# Editing a nanobody against a fungal SUI1 domain-containing protein

Target, a SUI1 domain-containing protein from fungi: MDPLTSASIDPFAEADEDTGETKQAQNYIHIRIQQRNGRKTLTTVQGLPKKFDQKKILKVIKKQFACNGTIVADSEMGEVIQLQGDQRKVVQEFLINKKEGLGLDAKTIKVHGF

Starting nanobody, numbered sequentially along the chain: DVQLVESGGGLVHPGGSLRLSCAASGRSISLYDMGWFRQAPGKDREFVAAIDWSDGSTYYADSVQGRFTISRDNDKNSVYLQMNSLKPEDTAVYYCAAARPLLRTDDKENYLYWGRGTQVTVSS

A model of the two together, with the target as the first chain:
């Protein structure tokens, strides 16, 4: 344990900073919201494990949530699902659902924009 | 659990055809993506074909595209692989397999249930 008692330490050392070890041990799935103009909102889902088929998942999401969506390639983040509207809550529930969804651990999902 | 039993393998000349069958029991195959994999001597098991659980979309390895056709019959709880224009390179043990939906079908690590395999030999 590296308490905050050390002098000359990075101002962020007290929080989650444990050098590269902690950052490299955790990969998150990020659900974000984006507003492209005053009335339109997009939801993005980034970081799904490679074993999942993003095209199939998008097809199910579009049908279950009656929304439009697409997959966009990103050089750093890989394939990113984009959904029309604020779908953060329903997407989070789908990712976690073990029977009708992906059965992912809620702790691996971060929902942004609140 | 799902039990899978392949049949229909055998010896055939180059250019010939075979039809493999995979009979399933225990649970309905309508709940799974179904796939065929093959393993030649000394090589890793490789993806051949898959059929989607919901809409019946099919996927093929490049090496068999246009020659092989996967199909399923949910009433008979069976999956088939029609193999045409067979080549010596198609010689392998062919395995039927089942996976949860929504996973990549070309990744053998995603498949939960496997048959024992059936030998296909393409030789002069």
């Amino acid at each position: 344990m590296d308490p905050l008692t050390s002098a000359s330490i990075d101002p962020f050392a007290e929080a989650d900073e444990d050098t590269g070890e902690t950052k490299q041990a955790q990969n998150y799935i990020h659900i974000r919201i984006q507003q492209r103009n005053g009335r339109k909102t997009l939801t993005t889902v980034q970081g799904l494990p490679k074993k999942f088929d993003q095209k199939k998942i998008l097809k199910v999401i579009k049908k279950q949530f009656a929304c439009n969506g697409t997959i966009v390639a990103d050089s750093e983040m890989g394939e990113v699902i984009q959904l029309q509207g604020d779908q953060r809550k329903v997407v989070q529930e789908f990712l976690i659902n073990k029977k009708e969804g992906l059965g992912l651990d809620a702790k691996t999902i971060k929902v942004h924009g609140f | 659990d799902v039990q899978l039993v392949e049949s229909g393998g055998g010896l055939v000349h180059p250019g010939g055809s075979l039809r493999l069958s995979c009979a399933a029991s225990g649970r309905s195959i309508s709940l799974y993506d179904m796939g065929w994999f093959r393993q030649a001597p000394g090589k890793d098991r490789e993806f051949v074909a898959a059929i989607d659980w919901s809409d019946g979309s099919t996927y093929y390895a490049d090496s068999v595209q246009g020659r092989f056709t996967i199909s399923r019959d949910n009433d008979k709880n069976s999956v088939y692989l029609q193999m045409n224009s067979l080549k010596p390179e198609d010689t392998a043990v062919y395995y039927c397999a089942a996976a949860r939906p929504l996973l990549r079908t070309d990744d053998k690590e995603n498949y939960l249930y496997w048959g024992r395999g059936t030998q296909v030999t393409v030789s002069s």

Structures and outcomes alike were computed rather than measured, with each edit judged by its predicted interface.

## CDR3 and the residues around target K56

The first step, R104L/N110Q, was predicted to impair binding severely. Binder R104 had made a backbone-to-backbone hydrogen bond with target K51 and rested against D53, while binder N110 had hydrogen-bonded to the K51 backbone. The variant had no reliable pose. Removing a positive charge beside acidic D53 may have hurt, though neither edit was isolated.

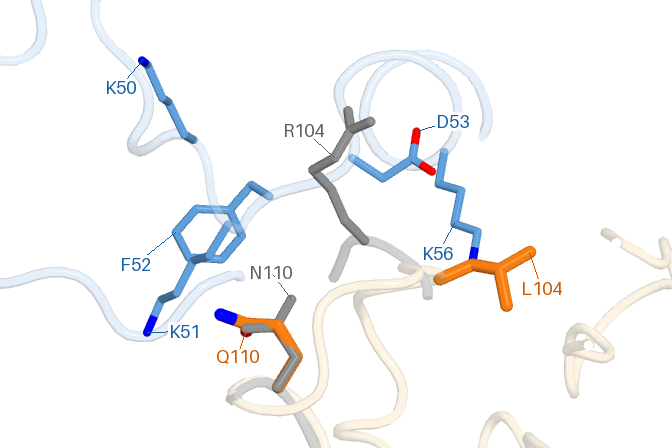
R104L/N110Q laid onto the earlier design's pose near target K50–D53 and K56, with old side chains gray, new ones orange and target residues blue. The close-ups each come from a single predicted structure, whose polar contacts are dashed; the text follows the consensus of the predictions, so the two can differ.

D52N/L103I ranked far lower than the starting design, still the current lead. Binder D52 had formed a salt bridge with target K56, and binder L103 had packed against K51 and F52. The pair removed a charge and moved a branch point closer to the backbone. With no trustworthy complex, either could have been responsible.

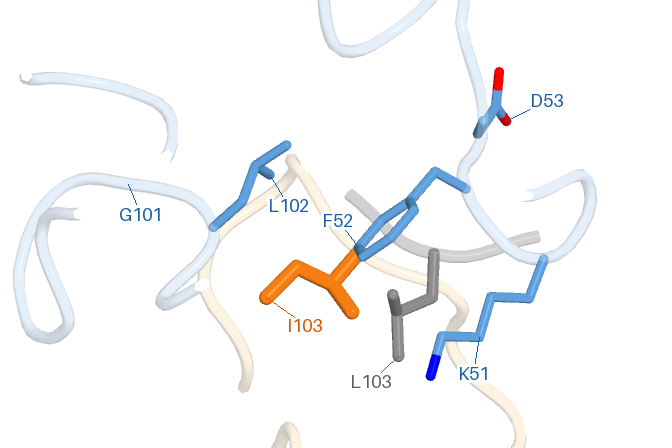
L103I beside target K51, F52, D53, G101 and L102.

With T105Y, computed binding went down. Binder T105 had only grazed target K56, and the tyrosine variant could not be placed confidently. An aromatic ring probably needed more room than this spot offered.

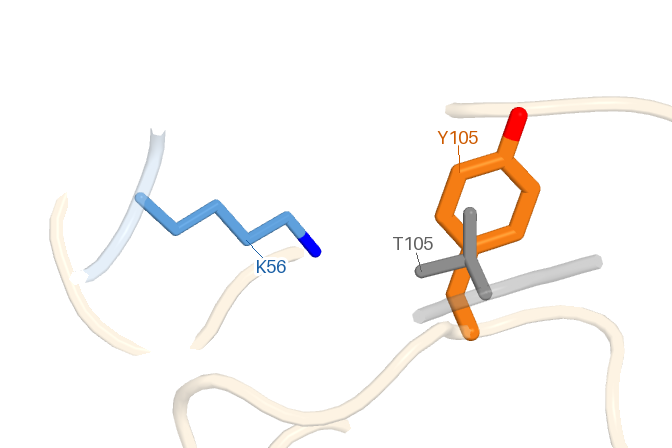
T105Y next to target K56.

D33Y/L102M underperformed badly in silico. Binder D33, in CDR1, had a salt bridge to target K56 that tyrosine could not make. Binder L102 had packed on the target's K56 and L102, with a backbone hydrogen bond to D53. No dependable pose remained to separate the two effects.

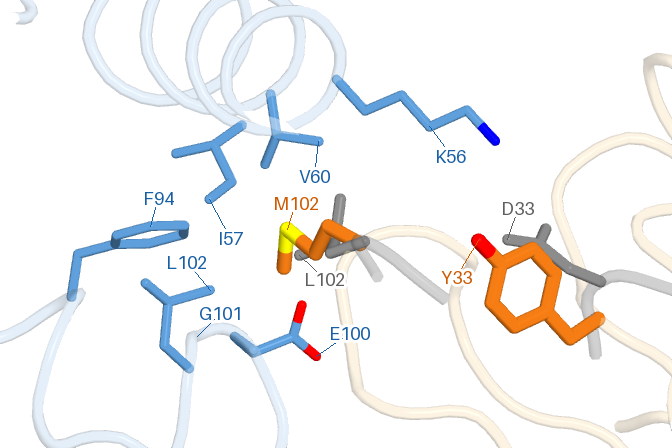
D33Y/L102M with target K56, I57, V60, F94 and E100–L102.

D52G ranked lower and left the pose uncertain. Glycine removed the CDR2 side chain that had paired with target K56. The cost may have come from losing all contact with that lysine, or from a more flexible loop.

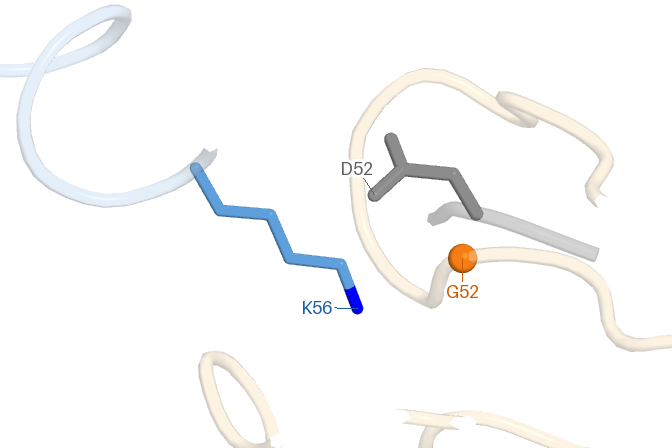
D52G facing target K56.

L102I sent computed binding sharply down, with no credible pose. Isoleucine is as large and hydrophobic as leucine, so shape was the likely problem. Branching at the beta carbon may have disturbed the packing, or the backbone hydrogen bond to target D53.

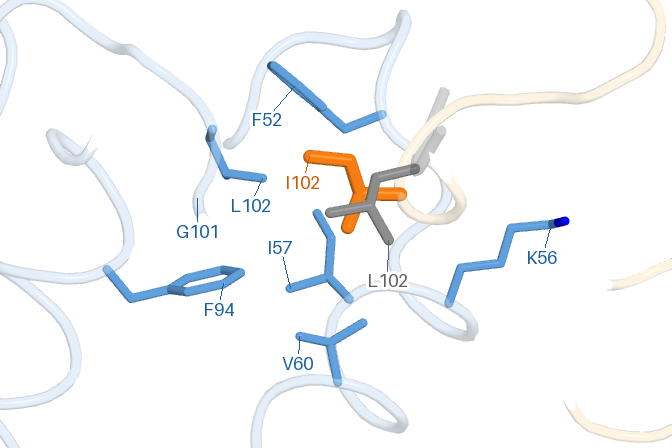
L102I among target F52, K56, I57, V60, F94, G101 and L102.

## The target's K50–D53 loop and lysines K56 and K59

D52M/R104K ranked about level with the current lead and was not kept. Binder M52 packed on target K56 in place of the salt bridge. Binder K104 retained the contacts with target K51 and D53, adding packing on F52 and a hydrogen bond to the K50 backbone. The pose shifted: binder L102 reached target V60, and binder T105 hydrogen-bonded to K56, but binder D33 lost its salt bridge. Gains and losses may have cancelled.

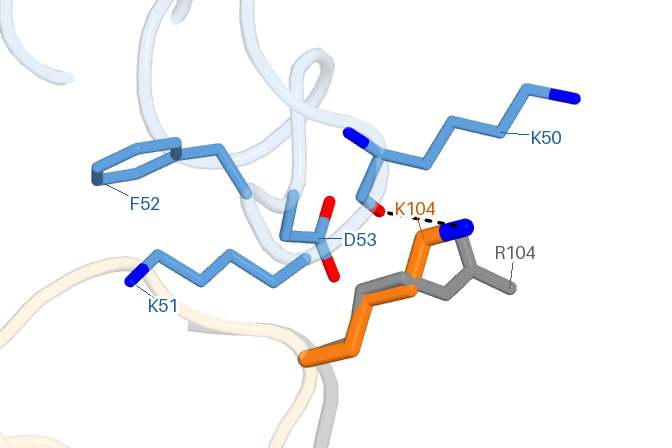
R104K against target K50–D53.

D55N/T105N was predicted to impair binding, and its placement was unreliable. Neutralizing binder D55 ruled out its salt bridge with target K59, while asparagine put a larger group at position 105, beside target K56. Either edit could explain the drop.

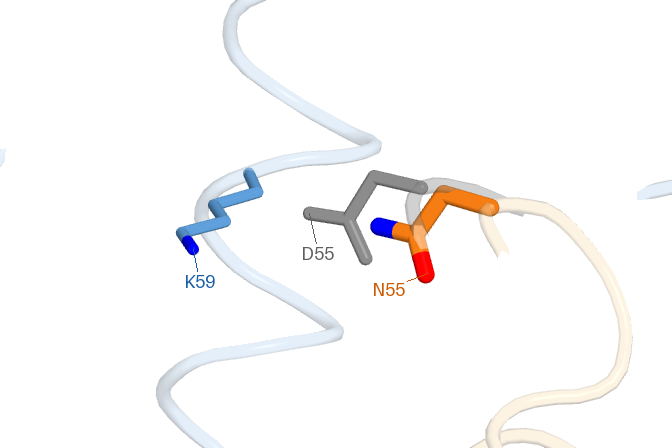
D55N near target K59.

R104M ranked much lower and gave no convincing complex. Methionine kept a long, flexible chain and could in principle make the same backbone bond to target K51. That pointed to the charged, hydrogen-bonding tip as the missing feature, consistent with lysine being tolerated in the earlier pair.

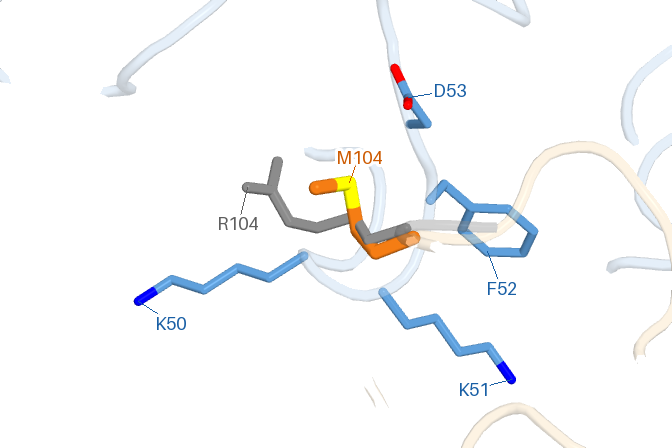
R104M alongside target K50–D53.

T105S outperformed the starting design in silico by a wide margin and became the current lead. Where threonine had hardly met target K56, serine hydrogen-bonded to it. The backbone of binder L103 also gained a hydrogen bond to K56, although binder D52 lost its salt bridge. Dropping a methyl group plausibly let CDR3 settle around the lysine, which would fit the poor showing of larger residues here.

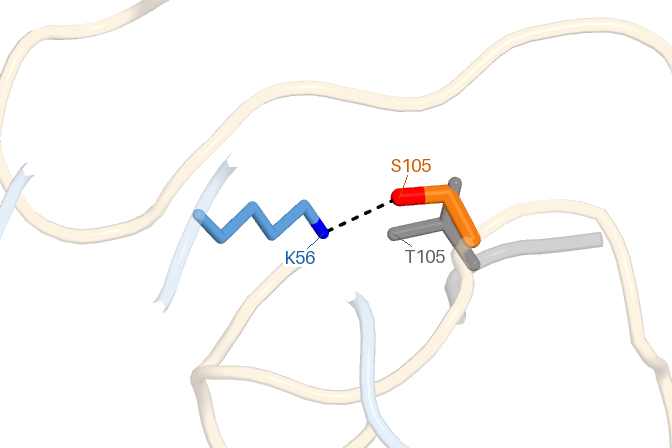
T105S beside target K56.

On that background, L103F/R104I was predicted to impair binding greatly. Binder L103 and R104 had together lain along target K51–D53, and the variant had no well-defined pose. Phenylalanine may have been too bulky, but isoleucine also removed the charge at 104, as the poorly ranked methionine had.

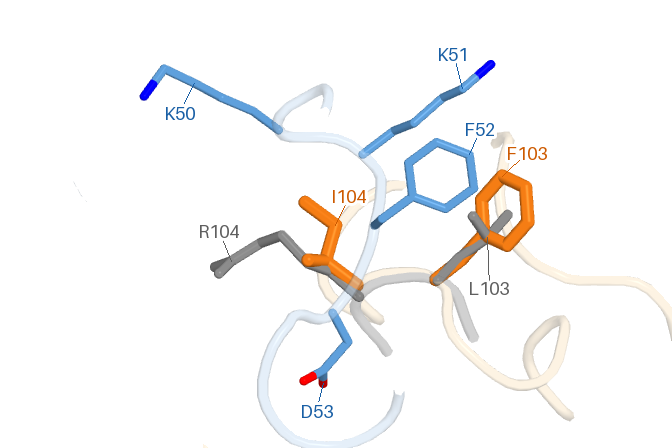
L103F/R104I along target K50–D53.

D52Q/S105E also ranked far below the current lead, without a reliable pose. Binder D52 now made only marginal contact with target K56, whereas binder S105 hydrogen-bonded to it. Glutamate might seem a natural partner for lysine, but it may have been too long, or repelled by target D53. The effect of Q52 remained unknown.

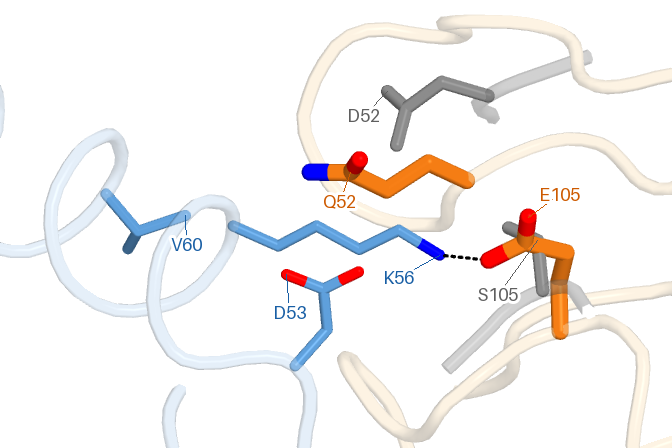
D52Q/S105E with target D53, K56 and V60.

## The hydrophobic patch at target V60 and F94, and its surroundings

L102M/R104K was predicted to improve binding and became the current lead. Binder L102 had been touching the target's K56, I57 and L102. Methionine kept those contacts and the D53 backbone bond, and extended to V60 and F94. Binder K104 again added the K50 backbone hydrogen bond and F52 packing. Both edits gained contacts, so neither could take sole credit, but the result suggested that D33Y had been the liability in the earlier pair containing L102M.

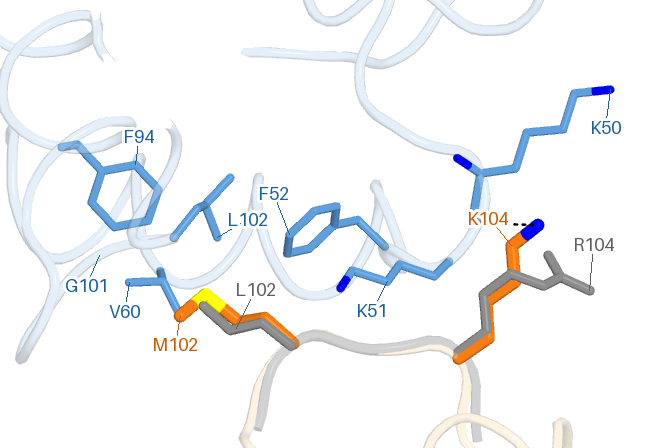
L102M/R104K with target K50–F52, V60, F94, G101 and L102.

With Y59H/N110R, computed binding fell steeply and the pose became uncertain. Binder Y59 had packed on target K56, and histidine offered a smaller, more polar ring. Binder N110 had only brushed target K51, where arginine could have brought like charges together. Both explanations were tentative.

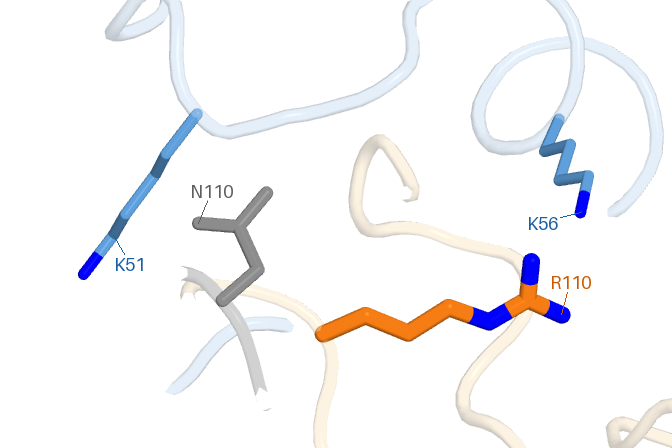
N110R near target K51 and K56.

W53R/M102F ranked higher and took over as the current lead. Binder W53 had made no consistent contact, but arginine formed a salt bridge with target E100 and a hydrogen bond to the K99 backbone. Binder F102 preserved methionine's contacts and added target G101, while binder D52 packed on K56 and regained its salt bridge. Charge pairing and fuller hydrophobic packing may both have contributed.

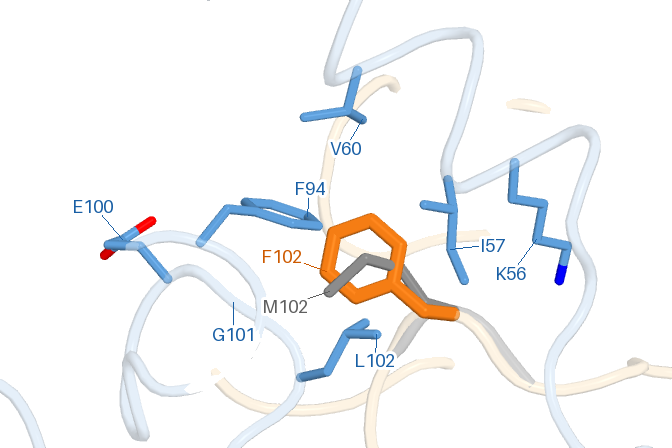
M102F, with the old binder laid onto the new pose, among target K56, I57, V60, F94 and E100–L102.

Y59P/F102H underperformed the current lead in silico. Proline lost the tyrosine's packing on target K56. Histidine kept the D53 backbone bond and still touched the target's I57 and L102, but no longer K56, V60, F94 or G101. Binder S57 and S105 also lost their hydrogen bonds to target K59 and K56, respectively. A polar ring probably suited this greasy patch poorly, though proline may also have distorted CDR2.

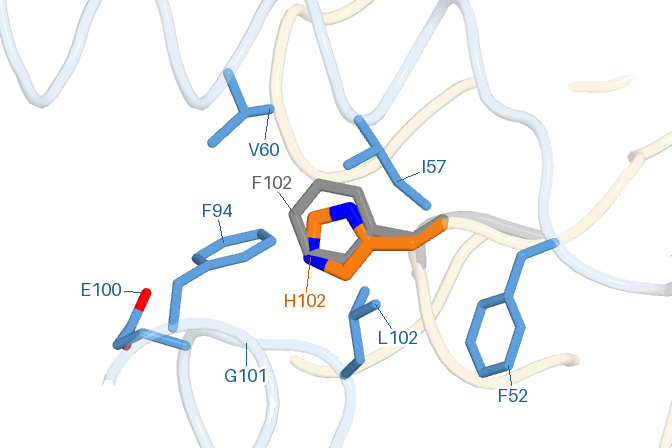
F102H with target F52, I57, V60, F94 and E100–L102.

## The whole interface and what the target wants

The best design carried W53R/L102F/R104K/T105S, ranked far above the start and had a confidently predicted interface: DVQLVESGGGLVHPGGSLRLSCAASGRSISLYDMGWFRQAPGKDREFVAAIDRSDGSTYYADSVQGRFTISRDNDKNSVYLQMNSLKPEDTAVYYCAAARPFLKSDDKENYLYWGRGTQVTVSS

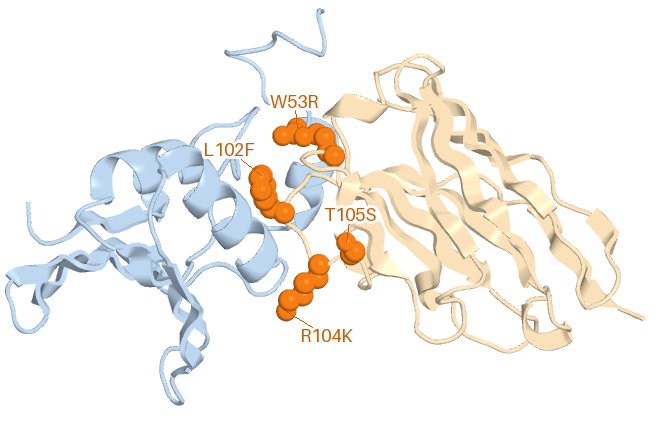
The final complex, with the target pale blue, the binder pale orange and side chains that differ from the start as orange spheres.

The predictions favored a binder built around CDR3 residues 102–105, with backbone hydrogen bonds to target K51, D53 and K56. Position 102 did best with a large hydrophobic side chain, phenylalanine or methionine, reaching target V60 and F94. Leucine at 103 covered target K51 and F52. Position 104 appeared to need a positive charge along the K50–D53 loop, and 105 favored a small hydroxyl beside K56, with serine giving the only improvement traced to a single edit.

Around that core, the modelled complex paired binder D33 and D52 with target K56, D55 with K59, and R53 with E100, while binder Y59 packed on K56. The D52 salt bridge seemed dispensable, since the ranking rose in a step that lost it. Binder R27, Y32, R100, P101, L112 and Y113 also met the target's P11–D16 stretch, though no edit tested them.

The predictions argued against isoleucine at binder position 102, uncharged hydrophobic residues at 104, bulk at 105 and glycine at 52. With less certainty, because these edits came in pairs, they also discouraged histidine at 102 and replacing binder D33, D55, Y59, L103 or N110.